# Designing a minibinder against the Hymenobacter toxin RelE

The site addressed here on the addiction module toxin RelE from Hymenobacter poses a problem of mixed chemistry. A helix presents aromatic and branched hydrophobic side chains between charges of opposite sign, and neighbouring strands add further rings. A binder has to cover this nonpolar surface while accommodating the charged groups beside it. All structures and binding effects described here are computed, and would have to be confirmed by experiment.

Target sequence, possibly one domain of the protein: MFENYDIDFGKLHLNWMHSVRIELDEIRELIQQATQVSTYIRPAGQFERVGYTNSYRKFIAVVFTLREHTIVIDDVNLADYGAIRKAVIKQFLEETN

Starting minibinder, 73 residues: SDIDFRGMTEEEVVDVRMREALGGDPSIPEFVRRVLRRTIEYLVERLPSQEGLNFVLSLSRELVAAYKPAANA

Co-folded model of the target and the binder:
């Protein structure tokens, strides 16, 4: 869905990246090459995408805002078990018609 | 990457977690089994021993509860 969007990492700082051990390419993969992903709308109009990155073999959660055709990354974390459970259940319900 | 749980392969760890979550219960729908197994396979590198088991048990119960075969019959 977001395959042709520019991604703005300008809000992210190098020291949080080091502390969470999530690479920028992981974020790009989650946004652009969706595998096992769920996208939610947060109350403030931000989007949250939770999914599995095949190249890095982990679930991550990315919070972002859309501006024209640019995805502005607001936050990134490893997905906790609650977020993973919600994403798996949402995909399961979508697959069972 | 391979995970060495005392000489176990990733596939063996997944099999153990599946048995722990579902046991030998033949009534569990195959679709539920496939979704659970896929999730465990994605998490095999992240599962701490006890926390991972608790997650798998909780997820298996929720998937069974969410499955609605009567609506699809």
């Amino acid at each position: 869905m977001f395959e042709n969007y520019d991604i703005d990492f300008g809000k992210l700082h190098l020291n949080w990246m080091h502390s969470v051990r999530i690479e920028l390419d992981e974020i790009r993969e989650l946004i652009q090459q969706a595998t096992q992903v769920s996208t939610y709308i947060r109350p403030a109009g931000q989007f949250e995408r939770v999914g599995y990155t095949n190249s890095y073999r982990k679930f991550i959660a990315v919070v972002f805002t859309l501006r024209e055709h640019t995805i502005v990354i607001d936050d990134v974390n490893l997905a906790d078990y609650g977020a993973i459970r919600k994403a798996v259940i949402k995909q399961f319900l979508e697959e069972t018609n | 990457s391979d995970i060495d749980f005392r000489g176990m392969t990733e596939e063996e760890v997944v099999d153990v977690r599946m048995r722990e979550a579902l046991g030998g219960d033949p009534s569990i729908p195959e679709f539920v089994r496939r979704v659970l197994r896929r999730t465990i396979e994605y998490l095999v590198e992240r599962l701490p021993s006890q926390e991972g088991l608790n997650f798998v048990l909780s997820l298996s119960r929720e998937l069974v509860a969410a499955y609605k075969p009567a609506a699809n019959a």

The binder meets RelE mainly through its second and third helices. Each variant is compared with the parent sequence, meaning the best design so far, and replaces it only if predicted to bind better.

## 1. Ser1Gln + Arg38Lys + Gly52Phe + Asn72Leu

Ser1Gln + Arg38Lys + Gly52Phe + Asn72Leu is predicted to impair binding. In the parent sequence, binder Arg38 forms a salt bridge with target Glu95, Gly52 grazes target Tyr81, and the other two positions make no lasting contact. Lysine keeps the charge but shortens the reach, while phenylalanine adds considerable bulk. Either could matter, but the variant cannot be placed reliably on RelE.

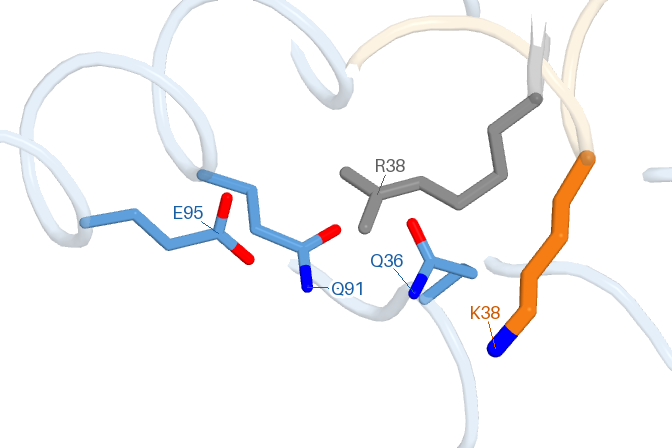
Arg38Lys is overlaid on the parent's pose near target Gln36, Gln91 and Glu95, with the old side chain gray, the new one orange and target residues blue. Dashes in these pictures mark polar contacts in a single prediction; a bond that most other predictions lack is treated as absent in the text.

## 2. Leu47Tyr

Leu47Tyr is predicted to be harmful. Binder Leu47, in the loop between the contacting helices, rests against target Tyr81. The variant's binding geometry is uncertain, though a larger ring with a polar hydroxyl may fit this corner poorly.

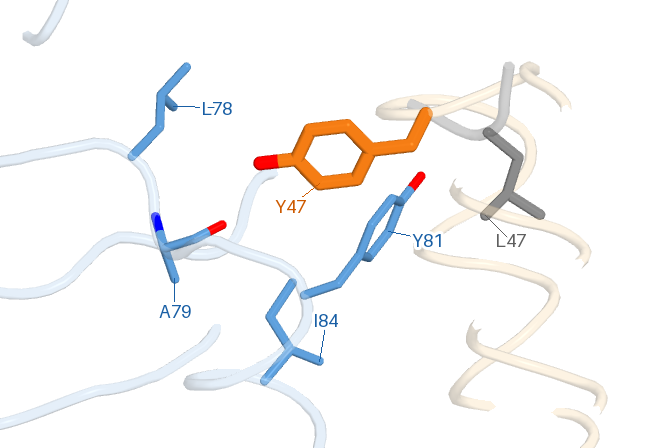
Leu47Tyr is overlaid on the parent's pose beside target Leu78, Ala79, Tyr81 and Ile84.

## 3. Leu43Phe

The single change Leu43Phe is predicted to impair binding. Leu43 on binder helix 2 lies against target Phe59, and no dependable arrangement emerges for its replacement. Since both side chains are hydrophobic, size or shape is the likelier difficulty.

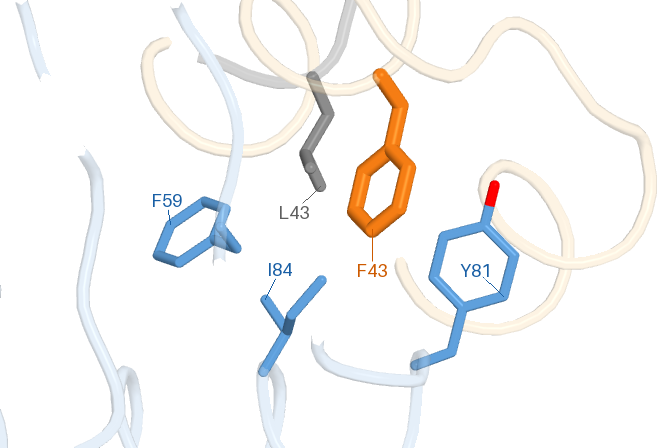
Leu43Phe is superimposed on the parent's pose with target Phe59, Tyr81 and Ile84.

## 4. Glu62Trp

Glu62Trp is predicted to be harmful. From binder helix 3, Glu62 pairs with target Arg85 and leans on Ile89. The new contacts are unresolved, but tryptophan cannot form a salt bridge, and its extra nonpolar surface apparently does not compensate.

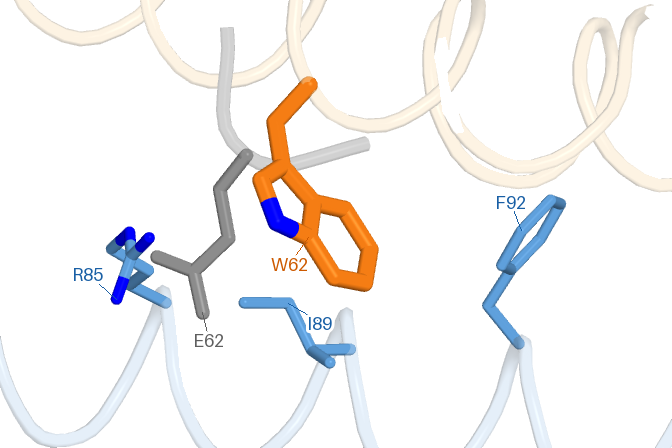
Glu62Trp is shown with target Arg85, Ile89 and Phe92.

## 5. Phe55Val + Glu62Phe + Tyr67Arg

Together, Phe55Val + Glu62Phe + Tyr67Arg are predicted to impair binding. Binder Phe55 covers target Tyr81, Ile84 and Arg85, while binder Tyr67 meets target Phe92. Helix 3 gives up both of these rings and the acid facing Arg85. With no trustworthy model of the complex, the cost cannot be divided among them.

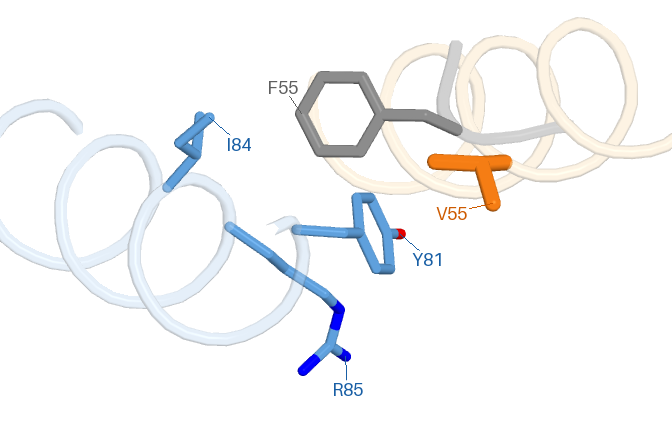
Phe55Val appears beside target Tyr81, Ile84 and Arg85.

## 6. Tyr42Thr + Gly52Tyr + Glu62Phe

Tyr42Thr + Gly52Tyr + Glu62Phe is predicted to be harmful. Binder Tyr42 reaches Tyr52 and Phe59 on the target's strands, a distance threonine may not span. The variant also enlarges binder position 52 and removes the acid at 62; its placement is doubtful, and any of these could contribute.

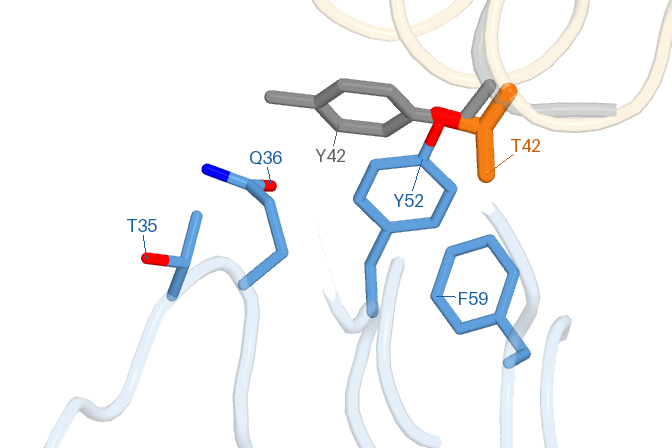
Tyr42Thr is overlaid on the parent's pose near target Thr35, Gln36, Tyr52 and Phe59.

## 7. Gly52Trp + Glu62Trp + Ala66Leu

The combination Gly52Trp + Glu62Trp + Ala66Leu is predicted to impair binding. Small binder residues beside target Tyr81 and Phe92 become bulky, and no clear binding mode results. Glu62Trp was unfavorable alone, and the other changes fail to rescue it.

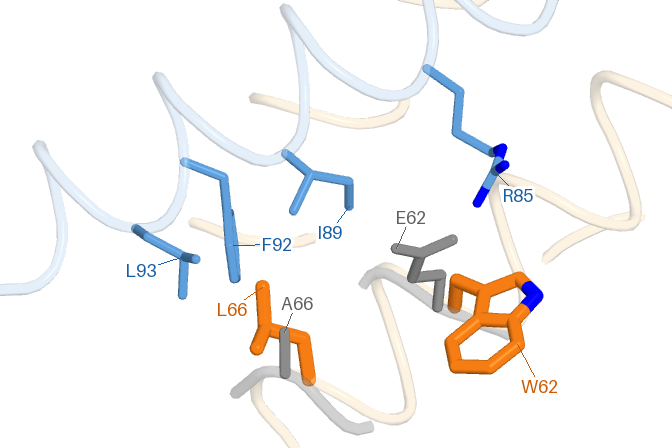
Glu62Trp + Ala66Leu is laid onto the parent's pose with target Arg85, Ile89, Phe92 and Leu93.

## 8. Ala66Lys

Ala66Lys is predicted to be harmful. The methyl group of binder Ala66 sits against target Phe92. Although the lysine's position is uncertain, a long, charged side chain plausibly suits this hydrophobic surface less well.

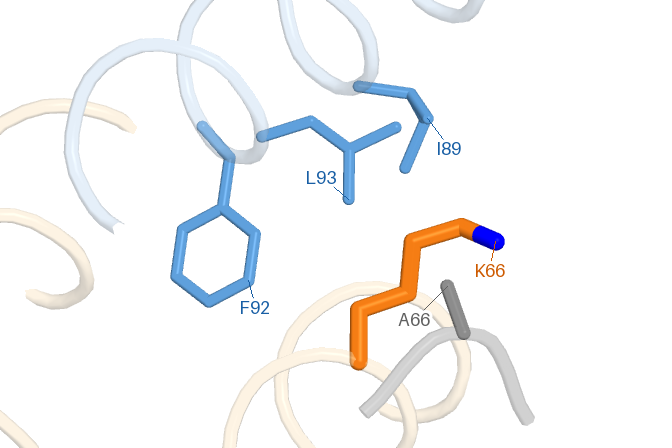
Ala66Lys is shown near target Ile89, Phe92 and Leu93.

## 9. Asp2Arg

Asp2Arg is predicted to improve binding and is carried forward. It reverses a charge near the binder's amino terminus, where neither residue touches RelE consistently, so direct contacts do not explain the gain.

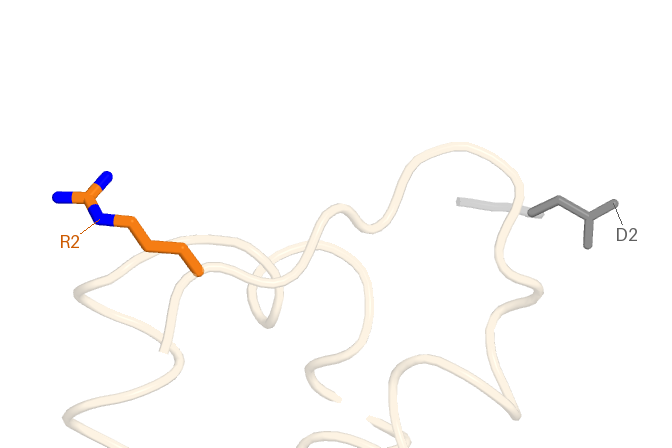
Asp2Arg is shown with the old binder laid onto the new pose and no target residue close enough to draw.

## 10. Leu43Phe + Ser58Asn + Ala66Ser

Leu43Phe + Ser58Asn + Ala66Ser is predicted to be very harmful. In the parent sequence, binder Leu43 meets target Phe59, Ser58 brushes target Arg85, and Ala66 meets target Phe92. The variant has no reliable placement. A polar serine beside Phe92 may compound the penalty already seen for Leu43Phe.

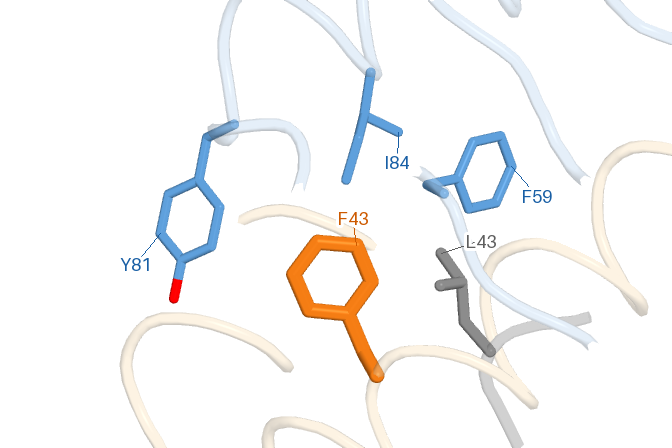
Leu43Phe appears with target Phe59, Tyr81 and Ile84.

## 11. Arg6Ser + Phe31His + Val35Ala

Arg6Ser + Phe31His + Val35Ala is predicted to improve binding greatly, and all three changes enter the parent sequence. On binder helix 2, Phe31 lies across target Phe92, Glu95 and Thr96; His31 instead rests on Thr96 and hydrogen bonds to its backbone, which a phenyl ring cannot do. Binder Ala35 keeps the contact with Phe92, and position 6 stays outside the interface.

Neighbouring contacts shift too. Binder Val32 gains target Thr96, and binder Arg46 settles against target Tyr52 and Phe59. Binder Tyr42, Leu43 and Ala66 lose target Tyr52, Phe59 and Phe92, respectively. The hydrogen bond and a reseating of helix 2 may both help, but no single change can be credited.

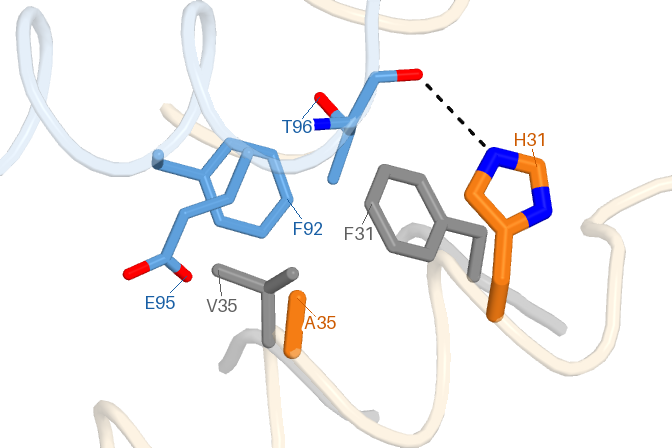
Phe31His + Val35Ala is shown near target Phe92, Glu95 and Thr96, with the old binder laid onto the new pose.

## 12. Ala35Val + Leu36Glu + Arg46Tyr + Phe55Trp

Ala35Val + Leu36Glu + Arg46Tyr + Phe55Trp is predicted to impair binding severely. Binder Ala35 and Leu36 both touch target Phe92, Arg46 covers the target's strand aromatics, and Phe55 lies on its helix. A carboxylate against Phe92 or an oversized ring at 55 could be costly, though the complex is too uncertain to tell.

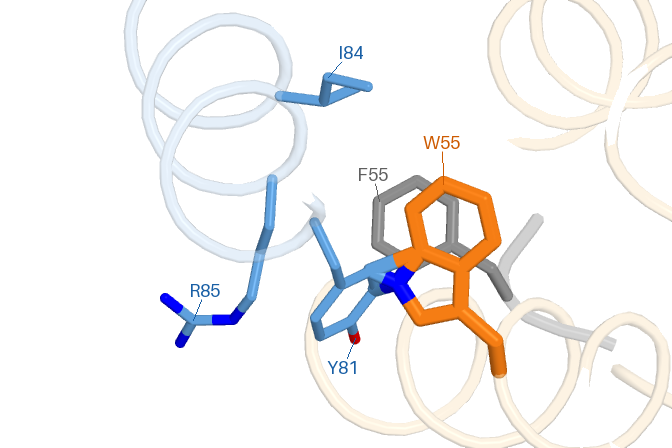
Phe55Trp is shown beside target Tyr81, Ile84 and Arg85.

## 13. Tyr42Gln + Leu59Phe + Glu62Arg

Tyr42Gln + Leu59Phe + Glu62Arg is predicted to be strongly harmful. Binder Gln42 loses the tyrosine's contact with target Phe59 and only skims Gln36. The binder's new Phe59 retains target Arg85, Val88 and Ile89, but its neighbour Leu63 loses Val88. Binder Arg62 places a positive charge beside Arg85, replacing a salt bridge with probable repulsion, which may add to the packing losses.

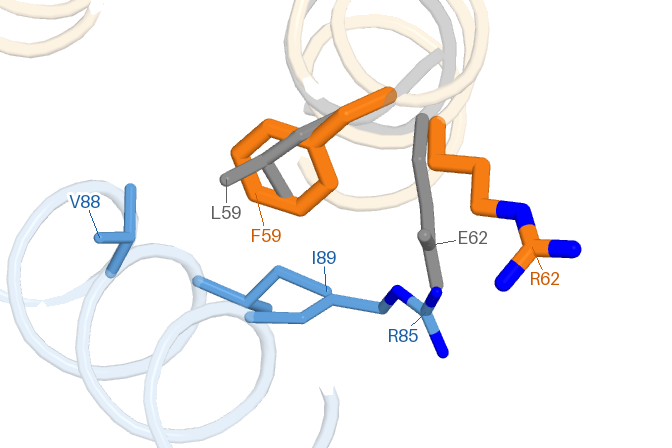
Leu59Phe + Glu62Arg appears with target Arg85, Val88 and Ile89.

## 14. Glu62Asp

Glu62Asp is predicted to be harmless, but offers no gain and is not kept. The shorter acid preserves the salt bridge to target Arg85 and loses Ile89, while binder Ala66 picks up target Leu93. Taken with the other replacements here, this suggests that negative charge matters more than length.

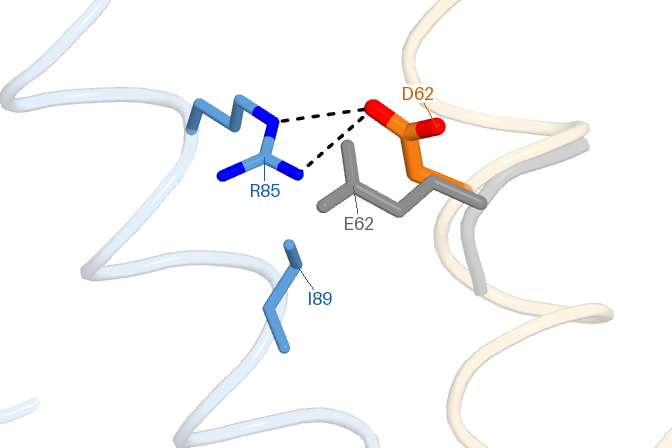
Glu62Asp is shown with target Arg85 and Ile89.

## 15. Glu10Arg + Arg17Ile + Ser49Thr + Pro69Arg

Glu10Arg + Arg17Ile + Ser49Thr + Pro69Arg is predicted to be helpful and becomes the parent sequence. Of the old residues, only binder Ser49 grazes the target, at Tyr81, and none of the new ones makes a persistent contact. Binder Ala66 gains target Leu93, while His31 loses its packing on target Thr96 but keeps the hydrogen bond. These shifts leave the improvement unexplained.

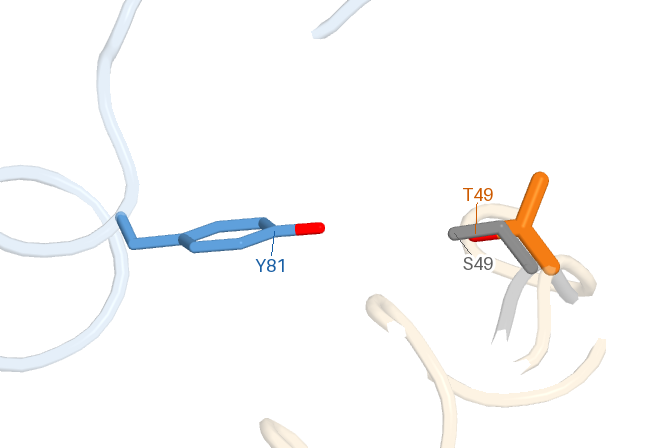
Ser49Thr appears near target Tyr81.

## 16. His31Arg + Ala35Val + Leu59Val

His31Arg + Ala35Val + Leu59Val is predicted to be roughly neutral and is not adopted. Binder Arg31 hydrogen bonds to the backbone of target Glu95 as well as Thr96, and Val35 reaches both residues in addition to Phe92. Binder Val59 loses target Ile89. Gains and losses may cancel, or each change may matter little.

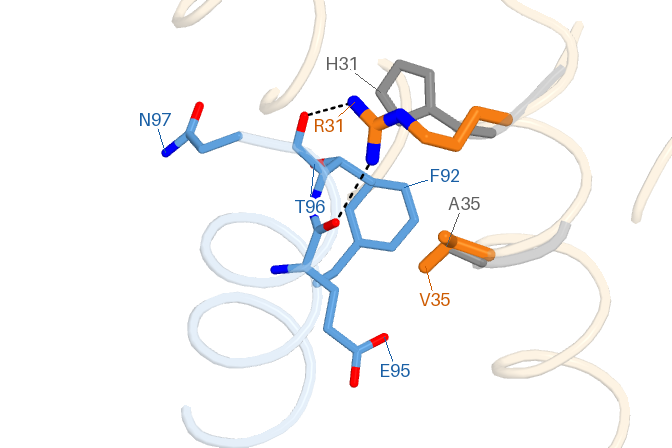
His31Arg + Ala35Val is shown with target Phe92, Glu95, Thr96 and Asn97.

## 17. Arg46Ser + Leu63Val + Tyr67Leu

Arg46Ser + Leu63Val + Tyr67Leu is predicted to impair binding. Binder Ser46 gives up target Tyr52 but makes hydrogen bonds with Lys58 and Phe59. Binder Val63 keeps target Phe92 while losing Val88 and Ile89, and Leu67 touches Phe92 as well as Thr96. Binder Thr39 and Tyr42 gain packing, yet the His31 hydrogen bond, the Val32 contact with Thr96 and the Arg38 salt bridge disappear. The losses along the target helix seem to outweigh the additions.

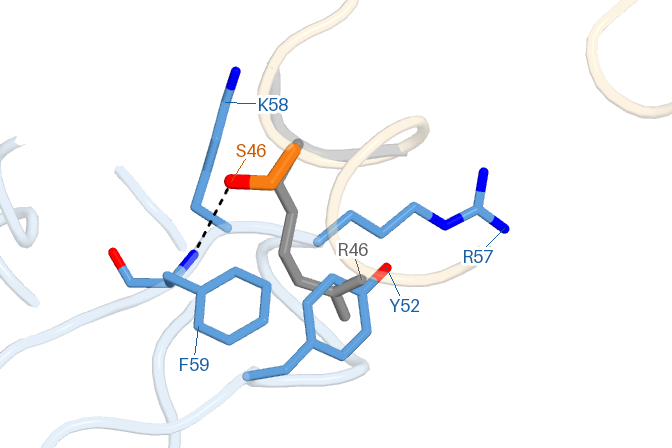
Arg46Ser is shown near target Tyr52, Arg57, Lys58 and Phe59, with the old binder laid onto the new pose.

## The final design and what the predictions favor

The best design is variant 15, predicted to bind far better than the start. It carries Asp2Arg + Arg6Ser + Glu10Arg + Arg17Ile + Phe31His + Val35Ala + Ser49Thr + Pro69Arg.

Final sequence: SRIDFSGMTREEVVDVIMREALGGDPSIPEHVRRALRRTIEYLVERLPTQEGLNFVLSLSRELVAAYKRAANA

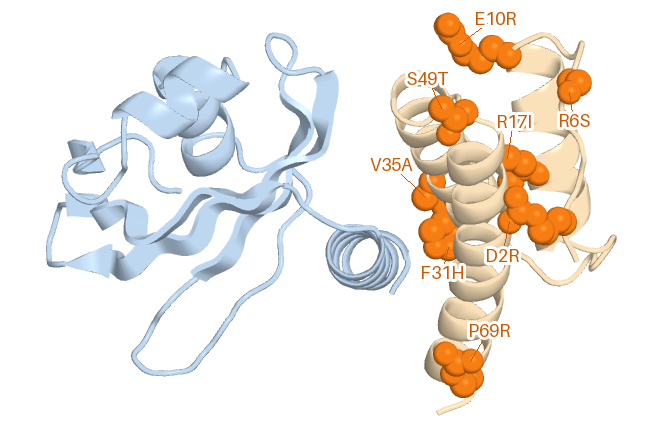
The final complex is shown with the target pale blue, the binder pale orange and side chains that differ from the start as orange spheres.

The predictions favor a closely fitted hydrophobic face. Binder Phe55, Leu59 and Leu63 follow the target helix from Tyr81 to Phe92, supported by Ala35, Leu36, Leu43 and a small, nonpolar Ala66. Binder Tyr42, Arg46 and Leu47 cover target Phe59.

Around this face, they favor an acid at binder position 62 opposite target Arg85, arginine at 38 opposite target Glu95, and probably histidine or arginine at 31 to hydrogen bond with the backbone of target Thr96. They disfavor removing the acid at 62, replacing the leucines at 43 or 47 with aromatic rings, and placing charge against target Phe92. Added bulk alone brings no predicted benefit in these variants; matching shape and charge appears to matter more.